Target, a putative signal peptide protein from Rhodobacterales: MIRAFILTLLFAAPAAANPIADVICDDTPRMKTKLERQLRAEKQSIGLRGPEQVVEVWTDERGDWTMVITYASGKSCIVAMGEAWTDLPRKDPA

Starting minibinder: EEVIEVDVVFPDDVDEVFAEFEDDNGNTVYATFRADENGITVISAYALTPDGEFEPEPEEFRVRRA

Predicted structure:
Amino acid sequence: MIRAFILTLLFAAPAAANPIADVICDDTPRMKTKLERQLRAEKQSIGLRGPEQVVEVWTDERGDWTMVITYASGKSCIVAMGEAWTDLPRKDPA
Amino acid sequence: EEVIEVDVVFPDDVDEVFAEFEDDNGNTVYATFRADENGITVISAYALTPDGEFEPEPEEFRVRRA
Repeated sequence: MIRAFILTLLFAAPAAANPIADVICDDTPRMKTKLERQLRAEKQSIGLRGPEQVVEVWTDERGDWTMVITYASGKSCIVAMGEAWTDLPRKDPA
Repeated sequence: EEVIEVDVVFPDDVDEVFAEFEDDNGNTVYATFRADENGITVISAYALTPDGEFEPEPEEFRVRRA
């Protein structure tokens, strides 16, 4: 279950305008610190997505997970979060 | 046929972000947006209401780059 905190600060602006989405991106070193210290996560898996992006899965001890894309430019963004990350055994070819 | 309108900031050189915002009905919406030369695509979304969760279709979104 994603724990969402709806803060009134998101709605401080007087509104005839669209809401501005609250996105989670940072310089890669700061994101790493956030994931390790605030979420108590460690990098569990990575994959390449094209030549300039690394997809990372970070997990804590309970299996709560955060999926991050790290860009060659030095930015990292959260793109999904969830619970109970589970590695499945690979099937034999046959 | 409700349209969910939202403005999204993409940092320089970033083309995919996970975002949280509140829609006009007070529902909390979580969505992943991807930007390319054709505009912004909703990759996934779900919303929380007092009654539970639902999954808005991508076509229900009107997304602009802020």

Every structure, gain, loss and neutral effect described here is a computational estimate, not a measurement.

## Mutant 1: position 18

Phe18→Leu, in the binder's second strand, is computed to be strongly favorable. Leucine keeps the backbone hydrogen bond to target Ile78 and the packing against Ile78 and Val79, while trading contact with target Ala80 for Met81. The smaller, nonaromatic side chain may fit this hydrophobic strand better. This mutant becomes the parent, the design on which further mutations are made.

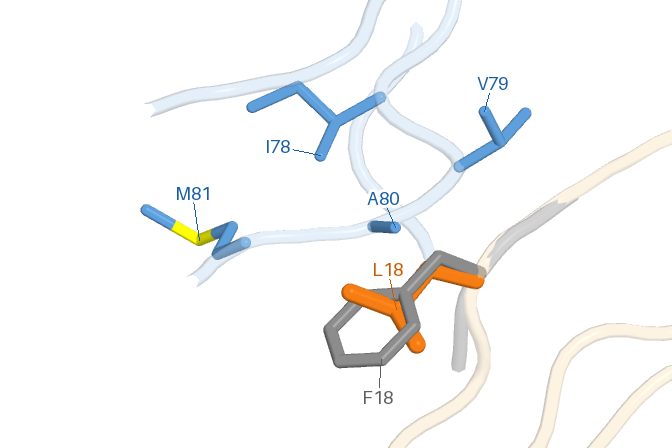
Binder Phe18→Leu, with the old side chain in gray, the new one in orange, and target Ile78, Val79, Ala80 and Met81 in blue. In every panel, a dashed line is a polar contact in that particular model; only those that persist from model to model count as bonds in the text.

## Mutant 2: positions 9, 15, 16 and 64

Together, Val9→Ile, Asp15→Glu, Glu16→His and Arg64→Lys are computed to be strongly unfavorable, and the mutant cannot be placed reliably on the target. In the parent, Asp15 and Glu16 both form salt bridges with target Arg49. Disturbing this acidic pair is a plausible cause, though no mutation is isolated.

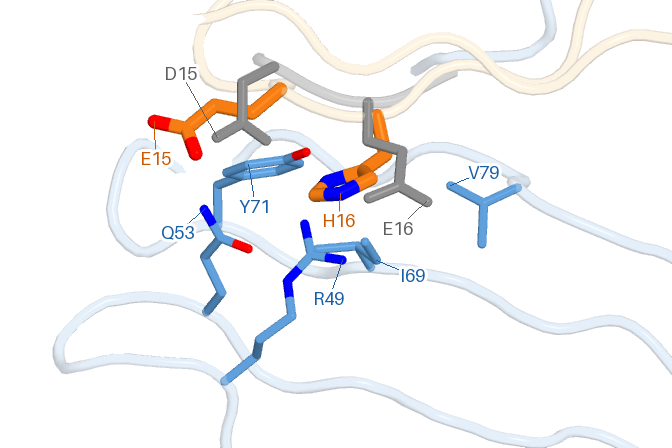
Binder Glu16→His and Asp15→Glu, overlaid on the parent's pose near target Arg49, Gln53 and Tyr71.

## Mutant 3: position 17

The second-strand mutation Val17→Leu is computed to be unfavorable. Valine rests against target Val23, and leucine additionally reaches Cys25 and Cys77. The added contacts do not explain the decline.

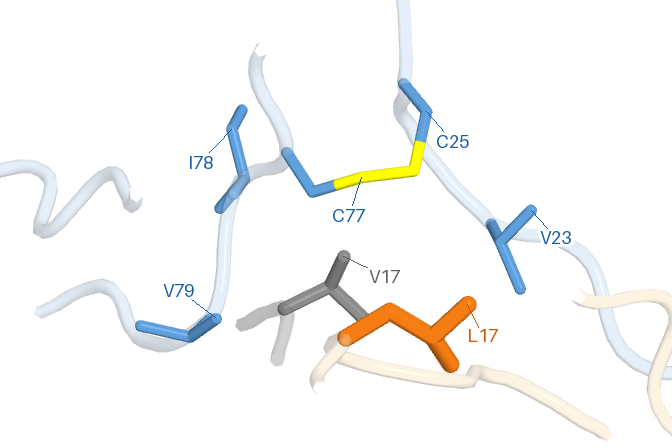
Binder Val17→Leu beside target Val23, Cys25 and Cys77.

## Mutant 4: position 6

In the first strand, Val6→Asp is computed to be highly unfavorable, leaving no dependable model of the complex. The parent's valine lies against target Ala21. Aspartate puts a charge at this nonpolar contact and is a poor strand former, either of which could be responsible.

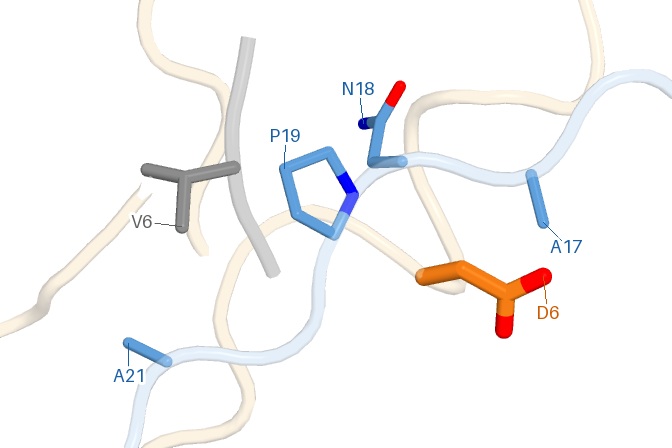
Binder Val6→Asp, overlaid on the parent's pose near target Asn18, Pro19 and Ala21.

## Mutant 5: positions 8, 13, 14 and 64

The combination of Val8→Ile, Asp13→Gln, Val14→Leu and Arg64→Pro is computed to be strongly unfavorable, with the binding mode uncertain. In the parent's loop, Asp13 meets target Ser73, and Val14 sits against target Tyr71 and Cys77. Larger residues might crowd this loop, or proline might disrupt the binder's sixth strand.

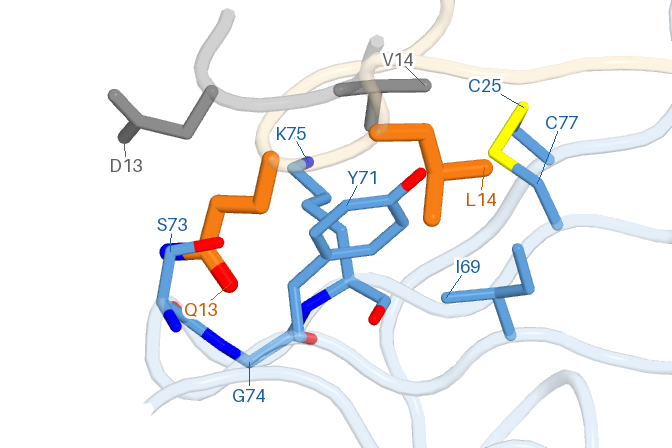
Binder Val14→Leu and Asp13→Gln, superimposed on the parent's pose by target Tyr71, Ser73 and Cys77.

## Mutant 6: position 14

On its own, Val14→Thr is computed to be very unfavorable. Threonine loses valine's packing against target Tyr71 and Cys77. Binder Asp15 also loses its hydrogen bond to target Gln53, although binder Pro11 gains contact with target Val23. Since threonine nearly matches valine in shape, the result suggests that this site needs a nonpolar side chain.

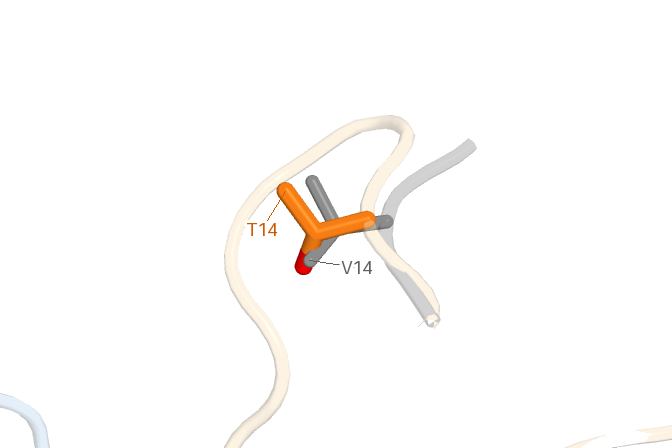
Binder Val14→Thr, with the parent laid onto the mutant's pose and no target residue close enough to draw.

## Mutant 7: positions 5, 14, 21 and 64

Glu5→Asp, Val14→Leu, Phe21→Gln and Arg64→Asp are jointly computed to be strongly unfavorable, and no trustworthy pose emerges. The set alters binder Val14 again and removes the ring that covers target Pro19 and Ala21. Either change to the hydrophobic packing could contribute.

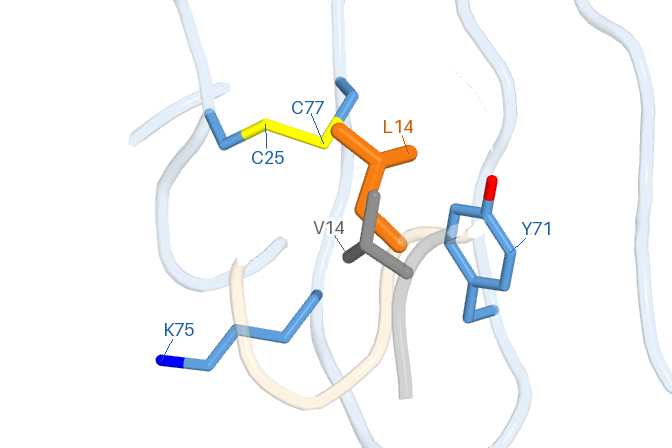
Binder Val14→Leu, overlaid on the parent's pose near target Cys25, Tyr71, Lys75 and Cys77.

## Mutant 8: position 8

Val8→Leu, in the first strand, is computed to be unfavorable. Both side chains only graze target Ala21 and Val23, so the contacts offer no explanation. Valine's greater preference for strands may matter.

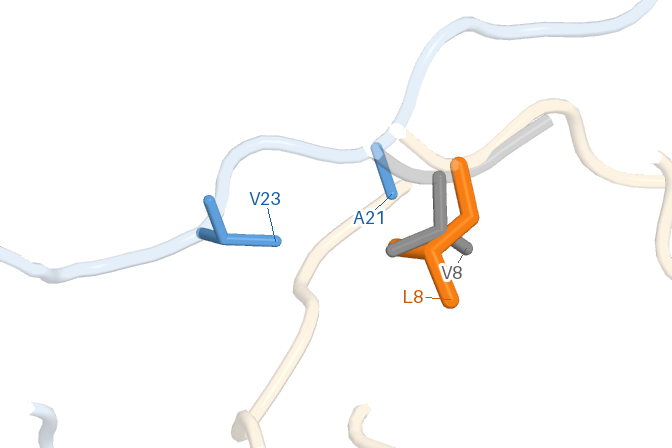
Binder Val8→Leu beside target Ala21 and Val23.

## Mutant 9: position 13

The loop mutation Asp13→Glu is computed to be neutral and is not carried forward. Packing against target Ser73 gives way to glancing contact with Ser73 and Tyr71. With the charge preserved, the extra length seems to matter little.

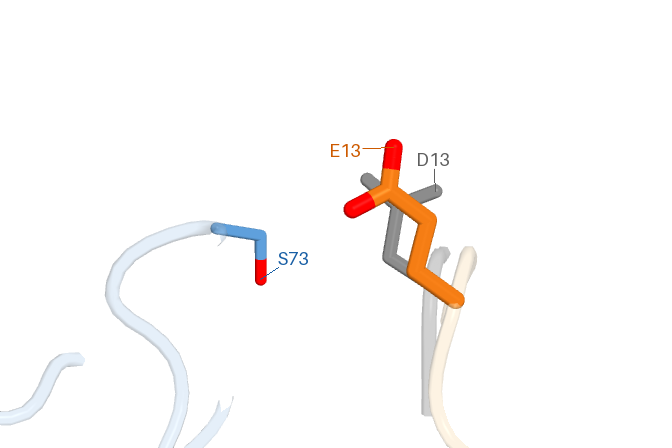
Binder Asp13→Glu beside target Ser73.

## Mutant 10: position 32

In the third strand, Thr32→Tyr is computed to be strongly unfavorable. Threonine hydrogen-bonds to the backbone of target Val79, whereas tyrosine only leans against that residue, and binder Glu16 loses its own Val79 contact. New contacts elsewhere, including a backbone hydrogen bond from binder Leu18 to target Ile24, apparently do not compensate. A short hydroxyl side chain probably suits this stretch of target backbone better.

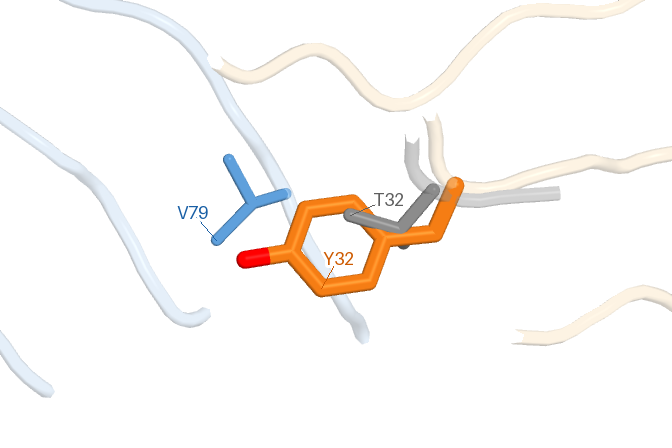
Binder Thr32→Tyr beside target Val79.

## Mutant 11: position 18

Leu18→Ile is computed to be highly unfavorable. Isoleucine retains the contacts with target Ile78 and Val79, including the backbone hydrogen bond, but touches Ile24 in place of Met81. Phenylalanine also misses target Met81, so leucine's advantage may lie in a shape that reaches it.

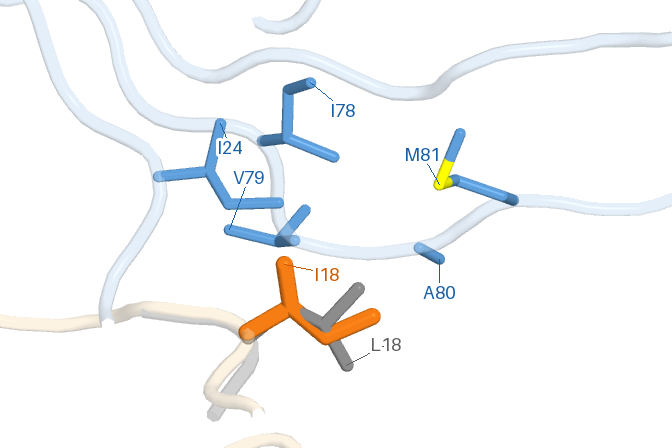
Binder Leu18→Ile among target Ile24, Ile78, Val79 and Met81.

## Mutant 12: positions 7, 13, 14 and 19

Combining Asp7→Tyr, Asp13→Glu, Val14→Tyr and Ala19→Tyr is computed to be very unfavorable and leaves the binder's placement unresolved. The parent's Asp7 hydrogen-bonds to target Asn18, and its Val14 and Ala19 also lie next to the target. Since Asp13→Glu alone is neutral, crowding by the new rings is the likelier cause.

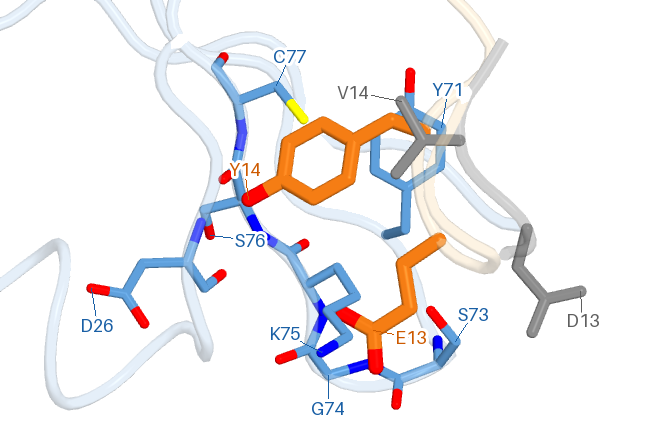
Binder Val14→Tyr and Asp13→Glu, superimposed on the parent's pose near target Tyr71, Ser73, Lys75 and Cys77.

## Mutant 13: positions 12, 15, 22 and 64

Asp12→Glu, Asp15→Glu, Glu22→Lys and Arg64→Gln are computed to be unfavorable as a set. Binder residue 15 keeps its hydrogen bond to target Gln53 and its backbone bond to Tyr71, but loses its other Tyr71 bond and the Arg49 salt bridge. Binder Phe21 also slips off target Pro19. The other three mutated positions have little target contact, which points tentatively to a poorer fit of the longer acid at 15.

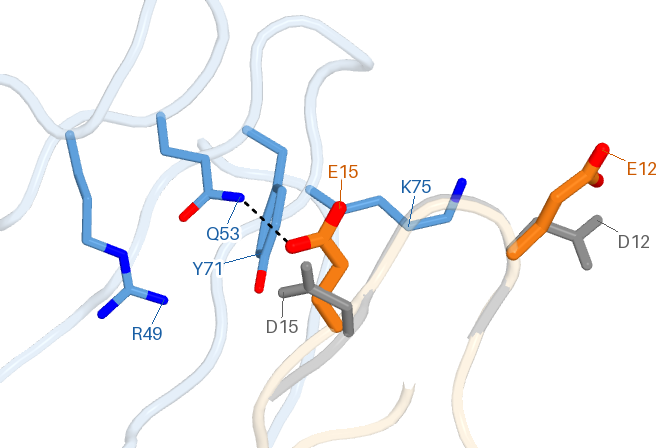
Binder Asp15→Glu and Asp12→Glu with target Arg49, Gln53, Tyr71 and Lys75.

## Mutant 14: positions 18, 20, 22 and 31

A mutant carrying Leu18→Phe, Glu20→Arg, Glu22→Thr and Ala31→Pro is computed to be strongly unfavorable, with no reliable docking geometry. It gives up the leucine that reaches target Met81 and puts a proline into the binder's third strand. Both could hurt, but their effects cannot be separated here.

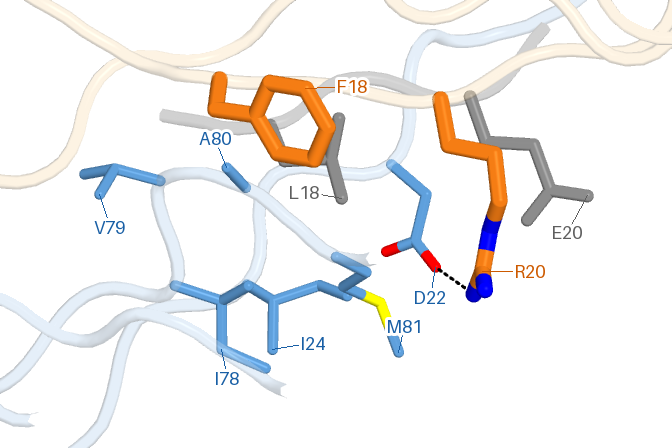
Binder Leu18→Phe and Glu20→Arg with target Asp22, Ile78, Val79 and Met81.

## Mutant 15: positions 5, 7, 9 and 20

Together, Glu5→Met, Asp7→Gln, Val9→Pro and Glu20→Arg are computed to be favorable, and this mutant becomes the parent. Binder Arg20 forms a salt bridge with target Asp22, where glutamate places like charges together, and the backbone hydrogen bond between the two positions persists. Binder Met5 gains a backbone bond to target Ala17 and packs against Asn18.

Binder Gln7 hydrogen-bonds to the backbone of target Asn18 and stays paired with Pro19 and Ala21, while binder Pro9 sits more closely against target Val23. Three binder contacts disappear: Val6 with target Ala21, Phe21 with target Pro19, and the Asp15 salt bridge with target Arg49. Charge complementarity at position 20 is a reasonable explanation for the gain, but any of the four mutations may contribute.

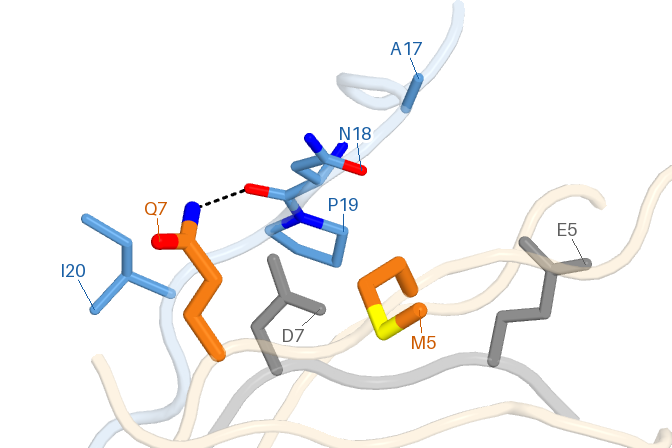
Binder Asp7→Gln and Glu5→Met along target Ala17, Asn18, Pro19 and Ile20.

## Mutant 16: position 19

In the second strand, Ala19→Gly is computed to be favorable and is kept. Both residues only brush target Ala21, Asp22 and Val23, but binder Pro9 now also contacts target Ile20. Removing the methyl group may let the chains settle together differently, though the local contacts do not show why.

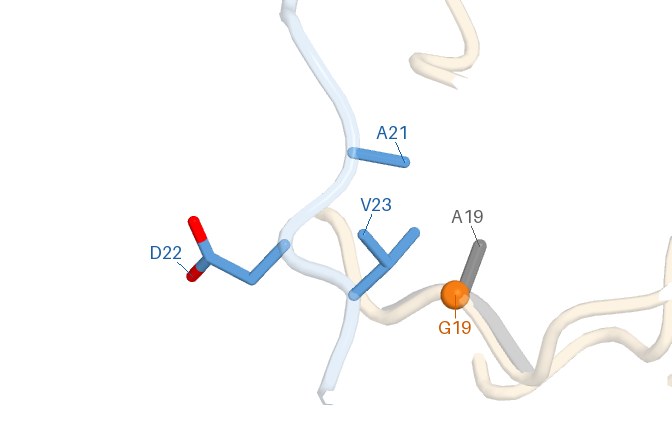
Binder Ala19→Gly beside target Ala21, Asp22 and Val23.

## What the target wants

The best design is mutant 16, which carries Glu5→Met, Asp7→Gln, Val9→Pro, Phe18→Leu, Ala19→Gly and Glu20→Arg. Relative to the start, this set is computed to be strongly favorable, and the interface is predicted with confidence.

Final sequence: EEVIMVQVPFPDDVDEVLGRFEDDNGNTVYATFRADENGITVISAYALTPDGEFEPEPEEFRVRRA

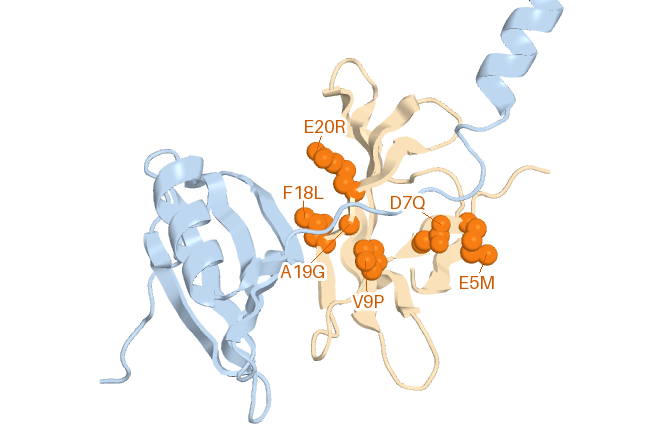
The final complex, with the target in pale blue, the binder in pale orange, and side chains that differ from the start as orange spheres.

The predictions favor a binder that pairs backbone to backbone with two target segments: binder positions 7 and 20 with target Pro19, Ala21 and Asp22, and binder position 18 with target Ile78. Around these bonds, they favor aliphatic side chains of particular shapes. These are leucine at 18 reaching target Met81, valine at 14 against target Tyr71 and Cys77, and valine at 17 against target Val23. Glycine is preferred to alanine at 19.

Among the binder's polar residues, the predictions favor Thr32 bonded to the backbone of target Val79. With evidence only from combined mutations, they also support Asp15 by target Tyr71, Glu16 opposite target Arg49, and Arg20 opposite target Asp22, the last accompanied by binder Met5, Gln7 and Pro9.

The predictions argue against aspartate at binder position 6, threonine at 14, leucine at 8 or 17, phenylalanine or isoleucine at 18, and tyrosine at 32. At the nonpolar contacts, even a conservative change in size, branching or polarity can be computed to be unfavorable.